Interviewer: The target is a bacterial PilZ domain-containing protein: MGEEKRQFPRVEVTWPVTMLTAQGPIEGEVNNISLGGAFVHCKEQPESNETFRMIIKVPHSRQFLRASARVARSNIYNPEGADEPRGIGVRFVEISDDDRQYIREVVAEQQ

The starting nanobody, numbered sequentially along its chain, is: EVQLVESGGGLVQAGGSLRLSCVASGIPVSTQLLAWYRQPPGNERDWVATIFLDFTLYADSVKGRFTVSRDNAKNTLYLQMNSLEPEDTATYYCWDDFAKIWGQGTLVTVSS

In silico complex, binder last:
């Protein structure tokens, strides 16, 4: 799916996310996540060369994950495949050590 | 249950200022991703401003004139609107993105 998975294991999740872009907020759902990036189910995307902030709500937790990201791959404009998810792969550009550690723990628990 | 109630709207002359309030109940504003939107007469709802923790973001049309803020002790989100123009006439709504709840809106009318 979505992104680059070479270096970082991904886990499947269903975490709400808001991408804060220059054109305003874009709502979506993180469907998988790794230390390096995520796939976001959404109907709109940030500009291809924009670095935007993501606020990810972890269900059943008081924690929010915050990252700066860029679009790495997009399926938004090609929605006709049968049940192929519409969305974007994003690459994390900046994420705090605490949030990175949380992702590491979630990935480890799924393994 | 989470509720959002806006207030502070009214009639103001161009060049004037207003401060809108959005009082939340059922959840602390300090932990929410909150936004202001506005719906001009006969138009769709447009994004105005967003606040989360120390981070704020504004639509280009209001940058430098509007300021979003919150008072955690009063559990209230604010929108300070300065240098108002007739094009700012709209019903203003607060939005809690995590709870997926809108307020009921407060009308701002800017006259020349």
């Amino acid at each position: 799916m979505g992104e680059e998975k070479r270096q970082f294991p991904r886990v499947e999740v269903t975490w709400p996310v808001t991408m804060l872009t220059a054109q305003g907020p874009i709502e979506g759902e993180v469907n998988n996540i790794s230390l390096g990036g995520a796939f976001v189910h959404c109907k709109e995307q940030p500009e291809s060369n924009e670095t935007f902030r993501m606020i990810i709500k972890v269900p059943h937790s008081r924690q929010f994950l915050r990252a700066s990201a860029r679009v790495a791959r997009s399926n938004i404009y090609n929605p006709e495949g049968a049940d192929e998810p519409r969305g974007i792969g994003v690459r994390f550009v900046e994420i705090s050590d605490d949030d990175r550690q949380y992702i590491r723990e979630v990935v480890a628990e799924q393994q | 249950e989470v509720q959002l109630v806006e207030s502070g709207g009214g009639l103001v002359q161009a060049g004037g200022s207003l401060r809108l309030s959005c009082v939340a109940s059922g959840i602390p504003v300090s932990t929410q991703l909150l936004a202001w939107y506005r719906q001009p007469p006969g138009n769709e709802r447009d994004w105005v401003a967003t606040i989360f923790l120390d981070f704020t973001l504004y639509a280009d049309s209001v940058k430098g004139r509007f300021t979003v803020s919150r008072d955690n002790a009063k559990n209230t989100l604010y929108l300070q609107m300065n240098s108002l123009e007739p094009e700012d006439t709209a019903t203003y709504y607060c939005w809690d993105d995590f709870a997926k709840i809108w307020g009921q809106g407060t009308l701002v009318t800017v006259s020349s």

Designer: Every structure and binding outcome here is a prediction from modelling, not a measurement.

Interviewer: Would a mutant with T31N in CDR1 and F55D in CDR2 outcompete the starting nanobody?

Designer: Plausibly yes, by a wide predicted margin. The start has no reliable binding mode, whereas D55 now forms salt bridges with target R53 and R66. N31 makes no lasting contact. Charge pairing is the likely explanation, though neither mutation is isolated. This becomes the working design.

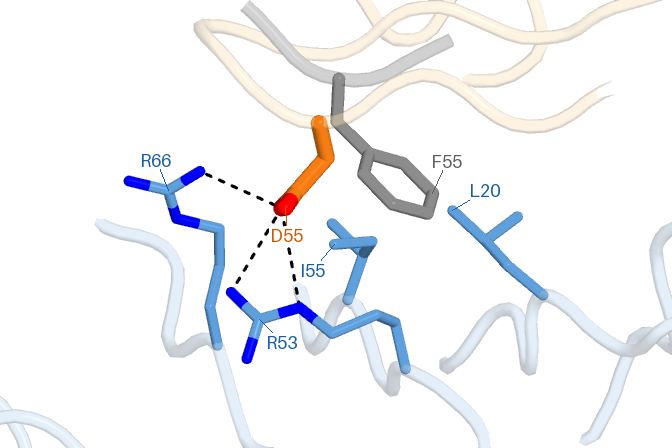
F55D near target R53 and R66, with the old side chain gray, the new one orange and target residues blue. The close-ups each come from a single predicted structure, whose polar contacts are dashed; some don't hold up in repeat predictions, and the text doesn't count them.

Interviewer: Do F52I and L53T, both in CDR2, improve its affinity?

Designer: No, predicted affinity drops sharply. F52 lies against target I55, F64 and R66, and L53 against the latter two. The mutant has no dependable placement, perhaps because smaller, branched side chains cover that patch poorly.

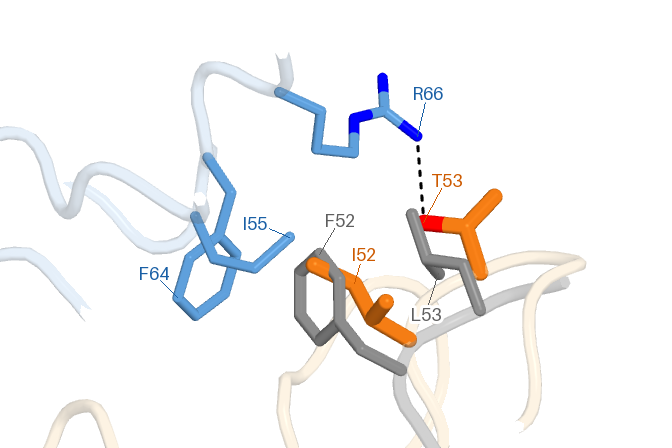
F52I and L53T beside target I55, F64 and R66.

Interviewer: What do D55F and L57V, with F98W in CDR3, do to affinity?

Designer: They reduce it in the prediction. F55 rests against target R53, I55 and R66 but cannot form salt bridges. V57 keeps target L20 and loses T21, while W98 adds target F64 to its contacts with I55 and K57. The lost charge pairing probably outweighs the added surface.

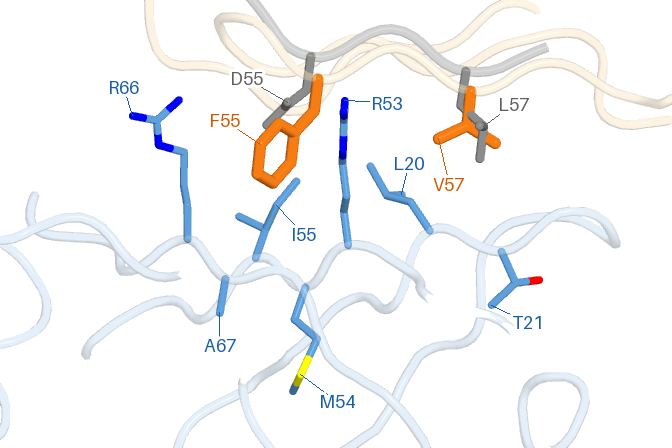
D55F and L57V near target L20, T21, R53, I55 and R66.

Interviewer: Imagine the working design with T50V, L53F and D54N in CDR2. How would it compare?

Designer: Its expected affinity is far lower, with no credible binding mode. In the working design, T50 contacts target L20, L53 meets F64 and R66, and D54 makes a salt bridge with R66. Neutralizing D54 is a reasonable suspect, but the mutations cannot be separated.

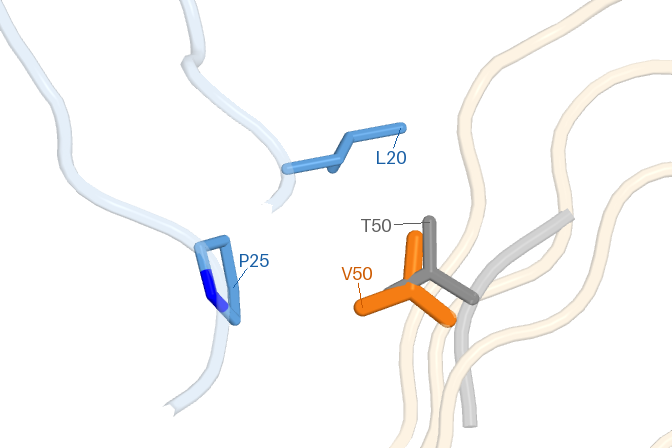
T50V near target L20 and P25.

Interviewer: Your verdict on L57K with K100R in CDR3: help, hindrance or neither?

Designer: A large hindrance to predicted binding. L57 sits against target L20 and T21, and K100 pairs with target E27. The mutant cannot be placed with confidence, so contacts do not reveal which mutation is responsible.

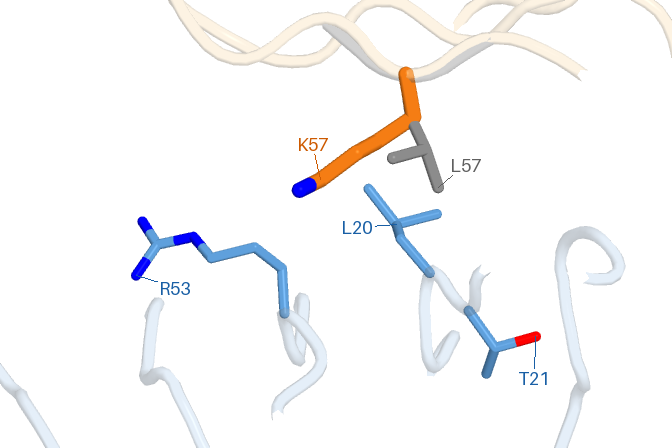
L57K, laid onto the earlier design's pose, near target L20, T21 and R53.

Interviewer: Is L53G likely to make the binder stickier?

Designer: No, it is predicted to be much less sticky. Glycine gives up leucine's contact with target F64 and only grazes R66, and neighbouring D54 loses its salt bridge to R66. Glycine's flexibility may unsettle the loop that positions that acid.

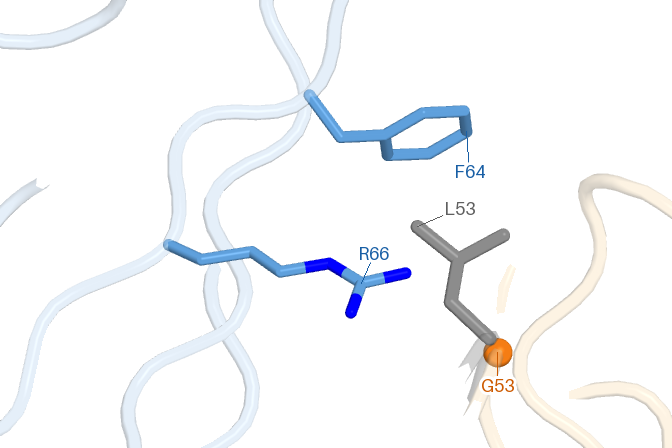
L53G beside target F64 and R66.

Interviewer: Would L53F with L57F outcompete the working design?

Designer: Plausibly not; they look evenly matched in the model. F53 loses target F64 and only brushes R66, while F57 keeps target L20 and trades T21 for R53. Leucine seems dispensable at 53, unless the mutations offset each other. Neither is kept.

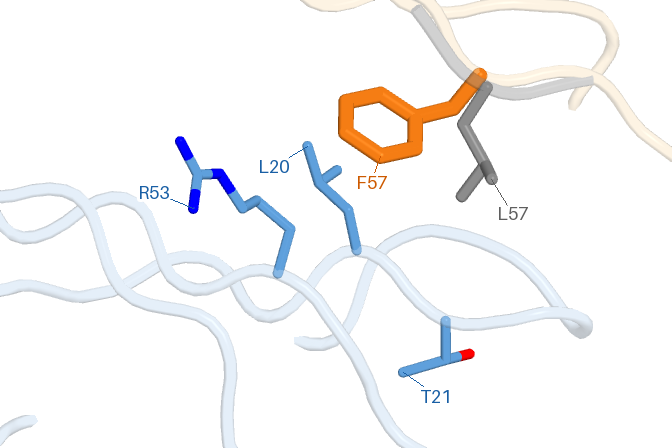
L57F near target L20, T21 and R53.

Interviewer: Does D97L in CDR3 improve affinity?

Designer: Yes, predicted affinity improves. D97 hydrogen-bonds to target T18 but sits close to the like charge of E27. Leucine removes that repulsion and leans on target P25, while binder F98 gains target P16 and V17. Those changes apparently outweigh the lost hydrogen bond, and D97L joins the working design.

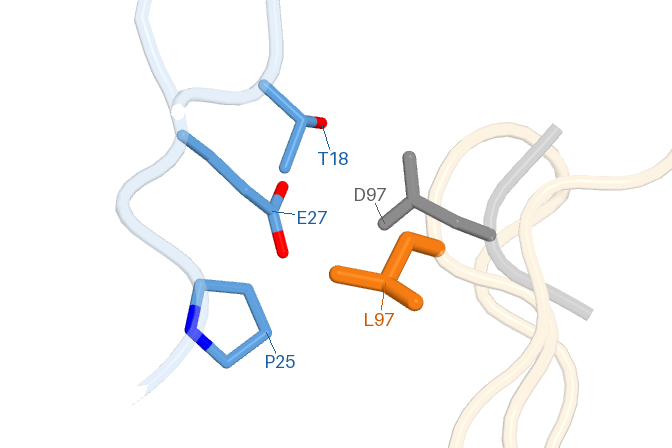
D97L among target T18, P25 and E27.

Interviewer: What do T50S, L57K and A99N do to affinity?

Designer: They raise it in the model, and all are carried forward. S50, like threonine, just skims target L20 and P25. Binder K57 keeps target T21 but releases L20, which binder L33 now contacts. N99 lightly touches the target's K57, where alanine had no steady partner. These shifts do not clearly explain the gain, but lysine can evidently fit at 57, casting suspicion on K100R earlier.

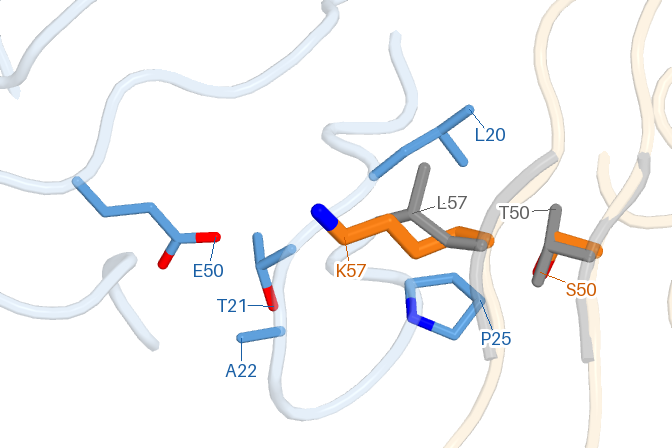
L57K and T50S near target L20, T21, A22 and P25.

Interviewer: Imagine changing only L97N. How would affinity compare?

Designer: It is predicted to be roughly unchanged, so L97 stays. Asparagine swaps the contact with target P25 for hydrogen bonds to T18 and E27. Binder L53 gains target F64, while L33 loses L20 and F98 loses P16 and V17. Since both neutral residues serve, aspartate's drawback was probably its charge.

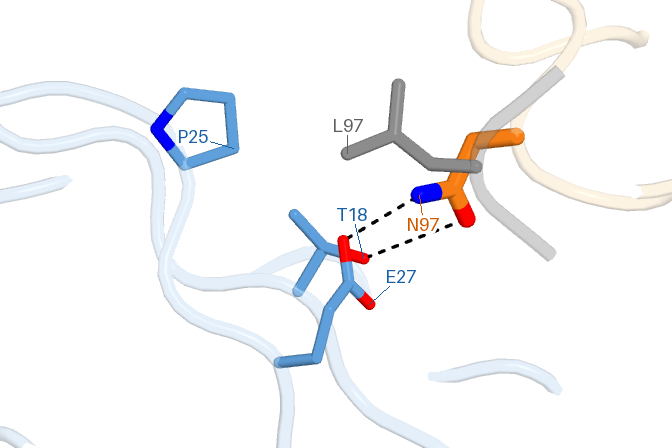
L97N among target T18, P25 and E27.

Interviewer: And V29I in CDR1 with D55F: help, hindrance or neither?

Designer: A hindrance, by prediction. Position 29 has no steady target contact either way. F55 lies against target L20 and R53, but the aspartate's salt bridges vanish, as does D54's to R66. F98 also leaves target P16 and V17. Again, a ring seems a poor substitute for the acid.

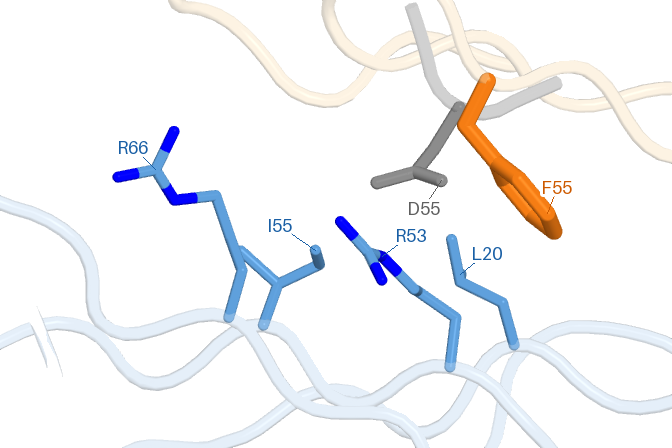
D55F near target L20, R53, I55 and R66.

Interviewer: Are F52L and L97S likely to make it stickier?

Designer: No, less sticky in the model. L52 keeps target I55 and picks up R53, but loses F64 and R66. S97 contacts target T18 instead of P25. Despite new contacts with target L20 and A22 elsewhere, D54 and D55 lose their salt bridges. The F52 ring may help hold those acids in position.

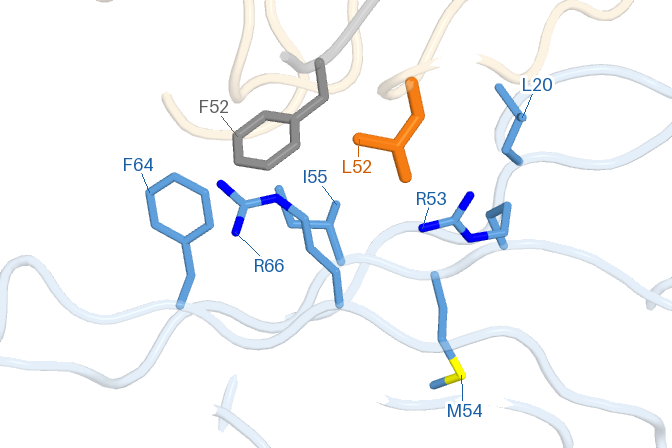
F52L near target R53, I55, F64 and R66.

Interviewer: Would a mutant with D55E, K57P and F98Y outcompete the working design?

Designer: No, it is predicted to lose heavily. E55 still pairs with target R53 and R66. P57 loses target T21 and scarcely reaches L20, which binder L33 also loses. Y98 retains target P16 and K57 but drops V17, I55 and F64. The hydroxyl may suit that greasy patch poorly, or proline may distort the backbone.

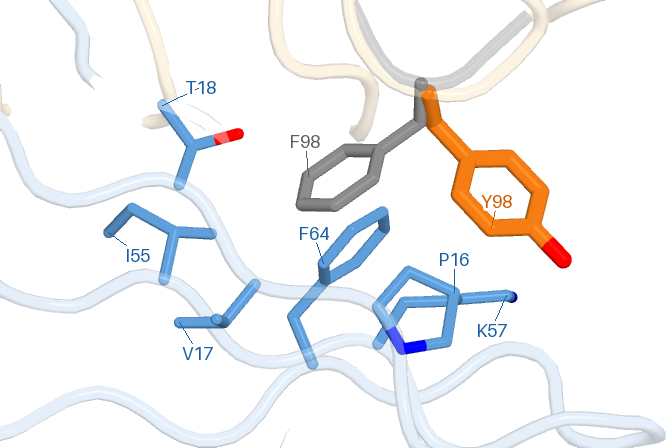
F98Y near target P16, V17, I55, K57 and F64.

Interviewer: Do Q32M in CDR1, N99S and K100H improve affinity?

Designer: No, computed affinity falls steeply. Position 32 has no steady contact before or after, and S99 loses the light touch on target K57. Histidine, mostly uncharged, only brushes target E27 where lysine formed a salt bridge, a plausible cause. CDR2 also loosens: L53 and D54 lose target R66, and D55 fits less closely against R53.

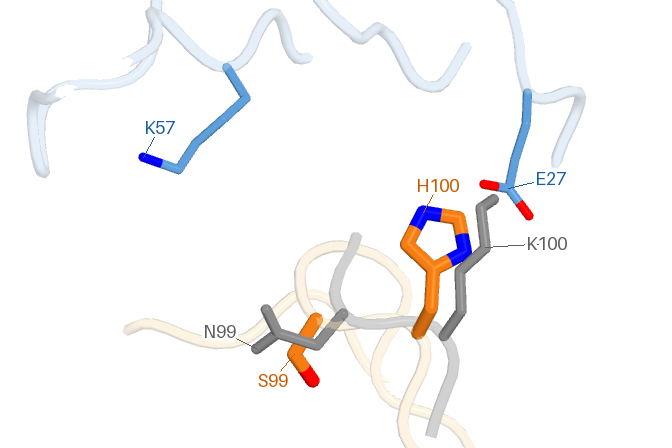
K100H and N99S near target E27 and K57.

Interviewer: What do L53S and W95H, in CDR3, do to affinity?

Designer: They leave predicted affinity about the same, and are not kept. S53 touches target R66 more lightly than leucine, and H95 loses tryptophan's faint contact with target E27. Serine's acceptability suggests that glycine's problem at 53 was flexibility more than size.

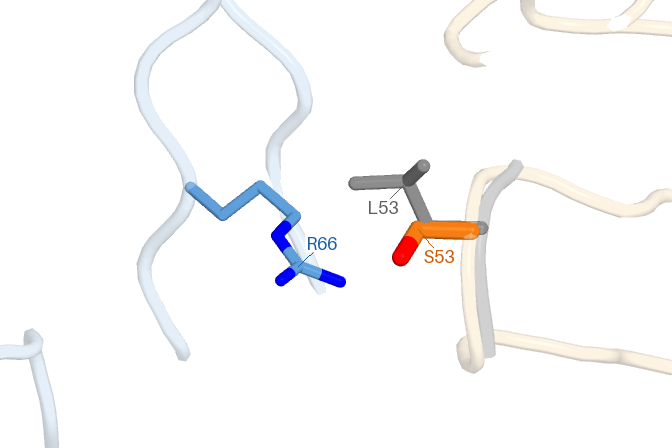
L53S beside target R66.

Interviewer: Imagine restoring the starting residues with N31T and D55F. How would that compare?

Designer: Expected affinity is far lower. N31 by now rests on target F64, which threonine hardly reaches. F55 contacts target L20 and R53, but the salt bridges from 54 and 55 disappear. F98 loses target P16 and V17, though binder K57 gains A22. The drop exceeds that of V29I with D55F, hinting that N31 contributes too.

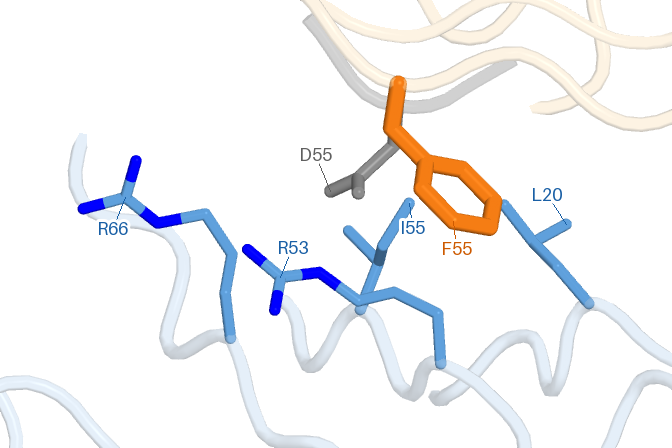
D55F near target L20, R53, I55 and R66.

Interviewer: Your verdict on F52L with D55E?

Designer: A large predicted hindrance. L52 keeps target I55 but shifts from F64 and R66 to T18 and L20. E55 pairs with target R53 but not R66. Binder L33 trades target T18 and L20 for F64, and F98 loses I55. New contacts from binder L53 and K57 apparently cannot compensate for this rearrangement.

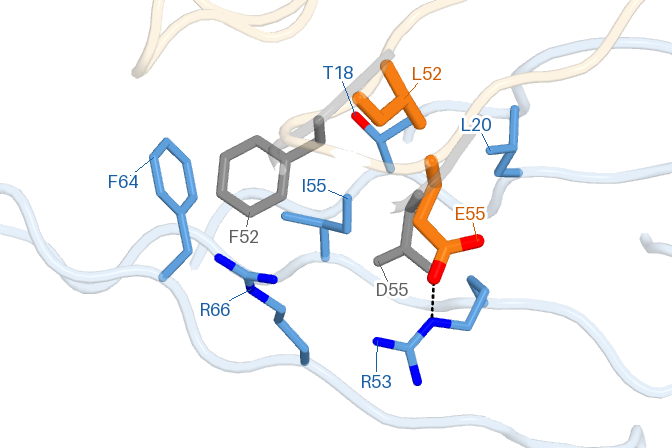
F52L and D55E near target T18, L20, R53, I55, F64 and R66.

Interviewer: Which design comes out best overall?

Designer: The one carrying T31N, T50S, F55D, L57K, D97L and A99N. It has a confidently modelled interface and far better predicted binding than the start: EVQLVESGGGLVQAGGSLRLSCVASGIPVSNQLLAWYRQPPGNERDWVASIFLDDTKYADSVKGRFTVSRDNAKNTLYLQMNSLEPEDTATYYCWDLFNKIWGQGTLVTVSS

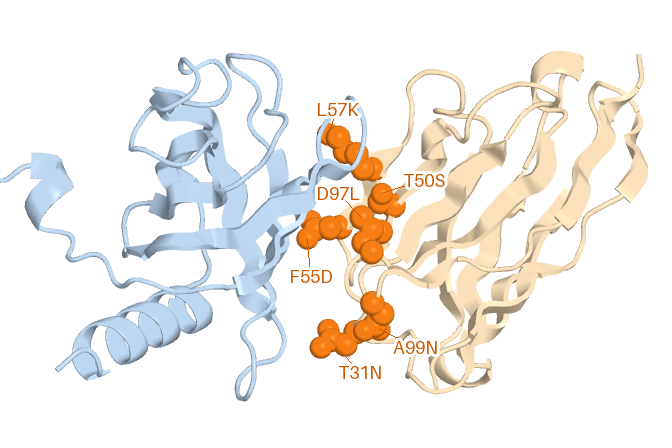
The final complex, with the target pale blue, the binder pale orange and side chains that differ from the start as orange spheres.

Interviewer: What does this target want from a binder?

Designer: The predictions favor complementary charges around a hydrophobic core. Binder D54 and D55 pair with target R66, D55 also with R53, and binder K100 with target E27. Phenylalanine is favored at 52, against target I55, F64 and R66, and at 98, against target P16, V17, I55, K57 and F64. Binder L33 covers target T18, L20 and I55, framework W47 lies along Q23 to P25, and N31 meets F64.

Position 97 favors a neutral residue, leucine or asparagine, while 53 and 57 accept some variety. The clearest things to avoid are glycine at 53 and an acid at 97, near target E27. Every mutant replacing F52, D54, D55, F98 or K100 also has weaker predicted binding, even with similar side chains, though each carries other mutations that may share the blame.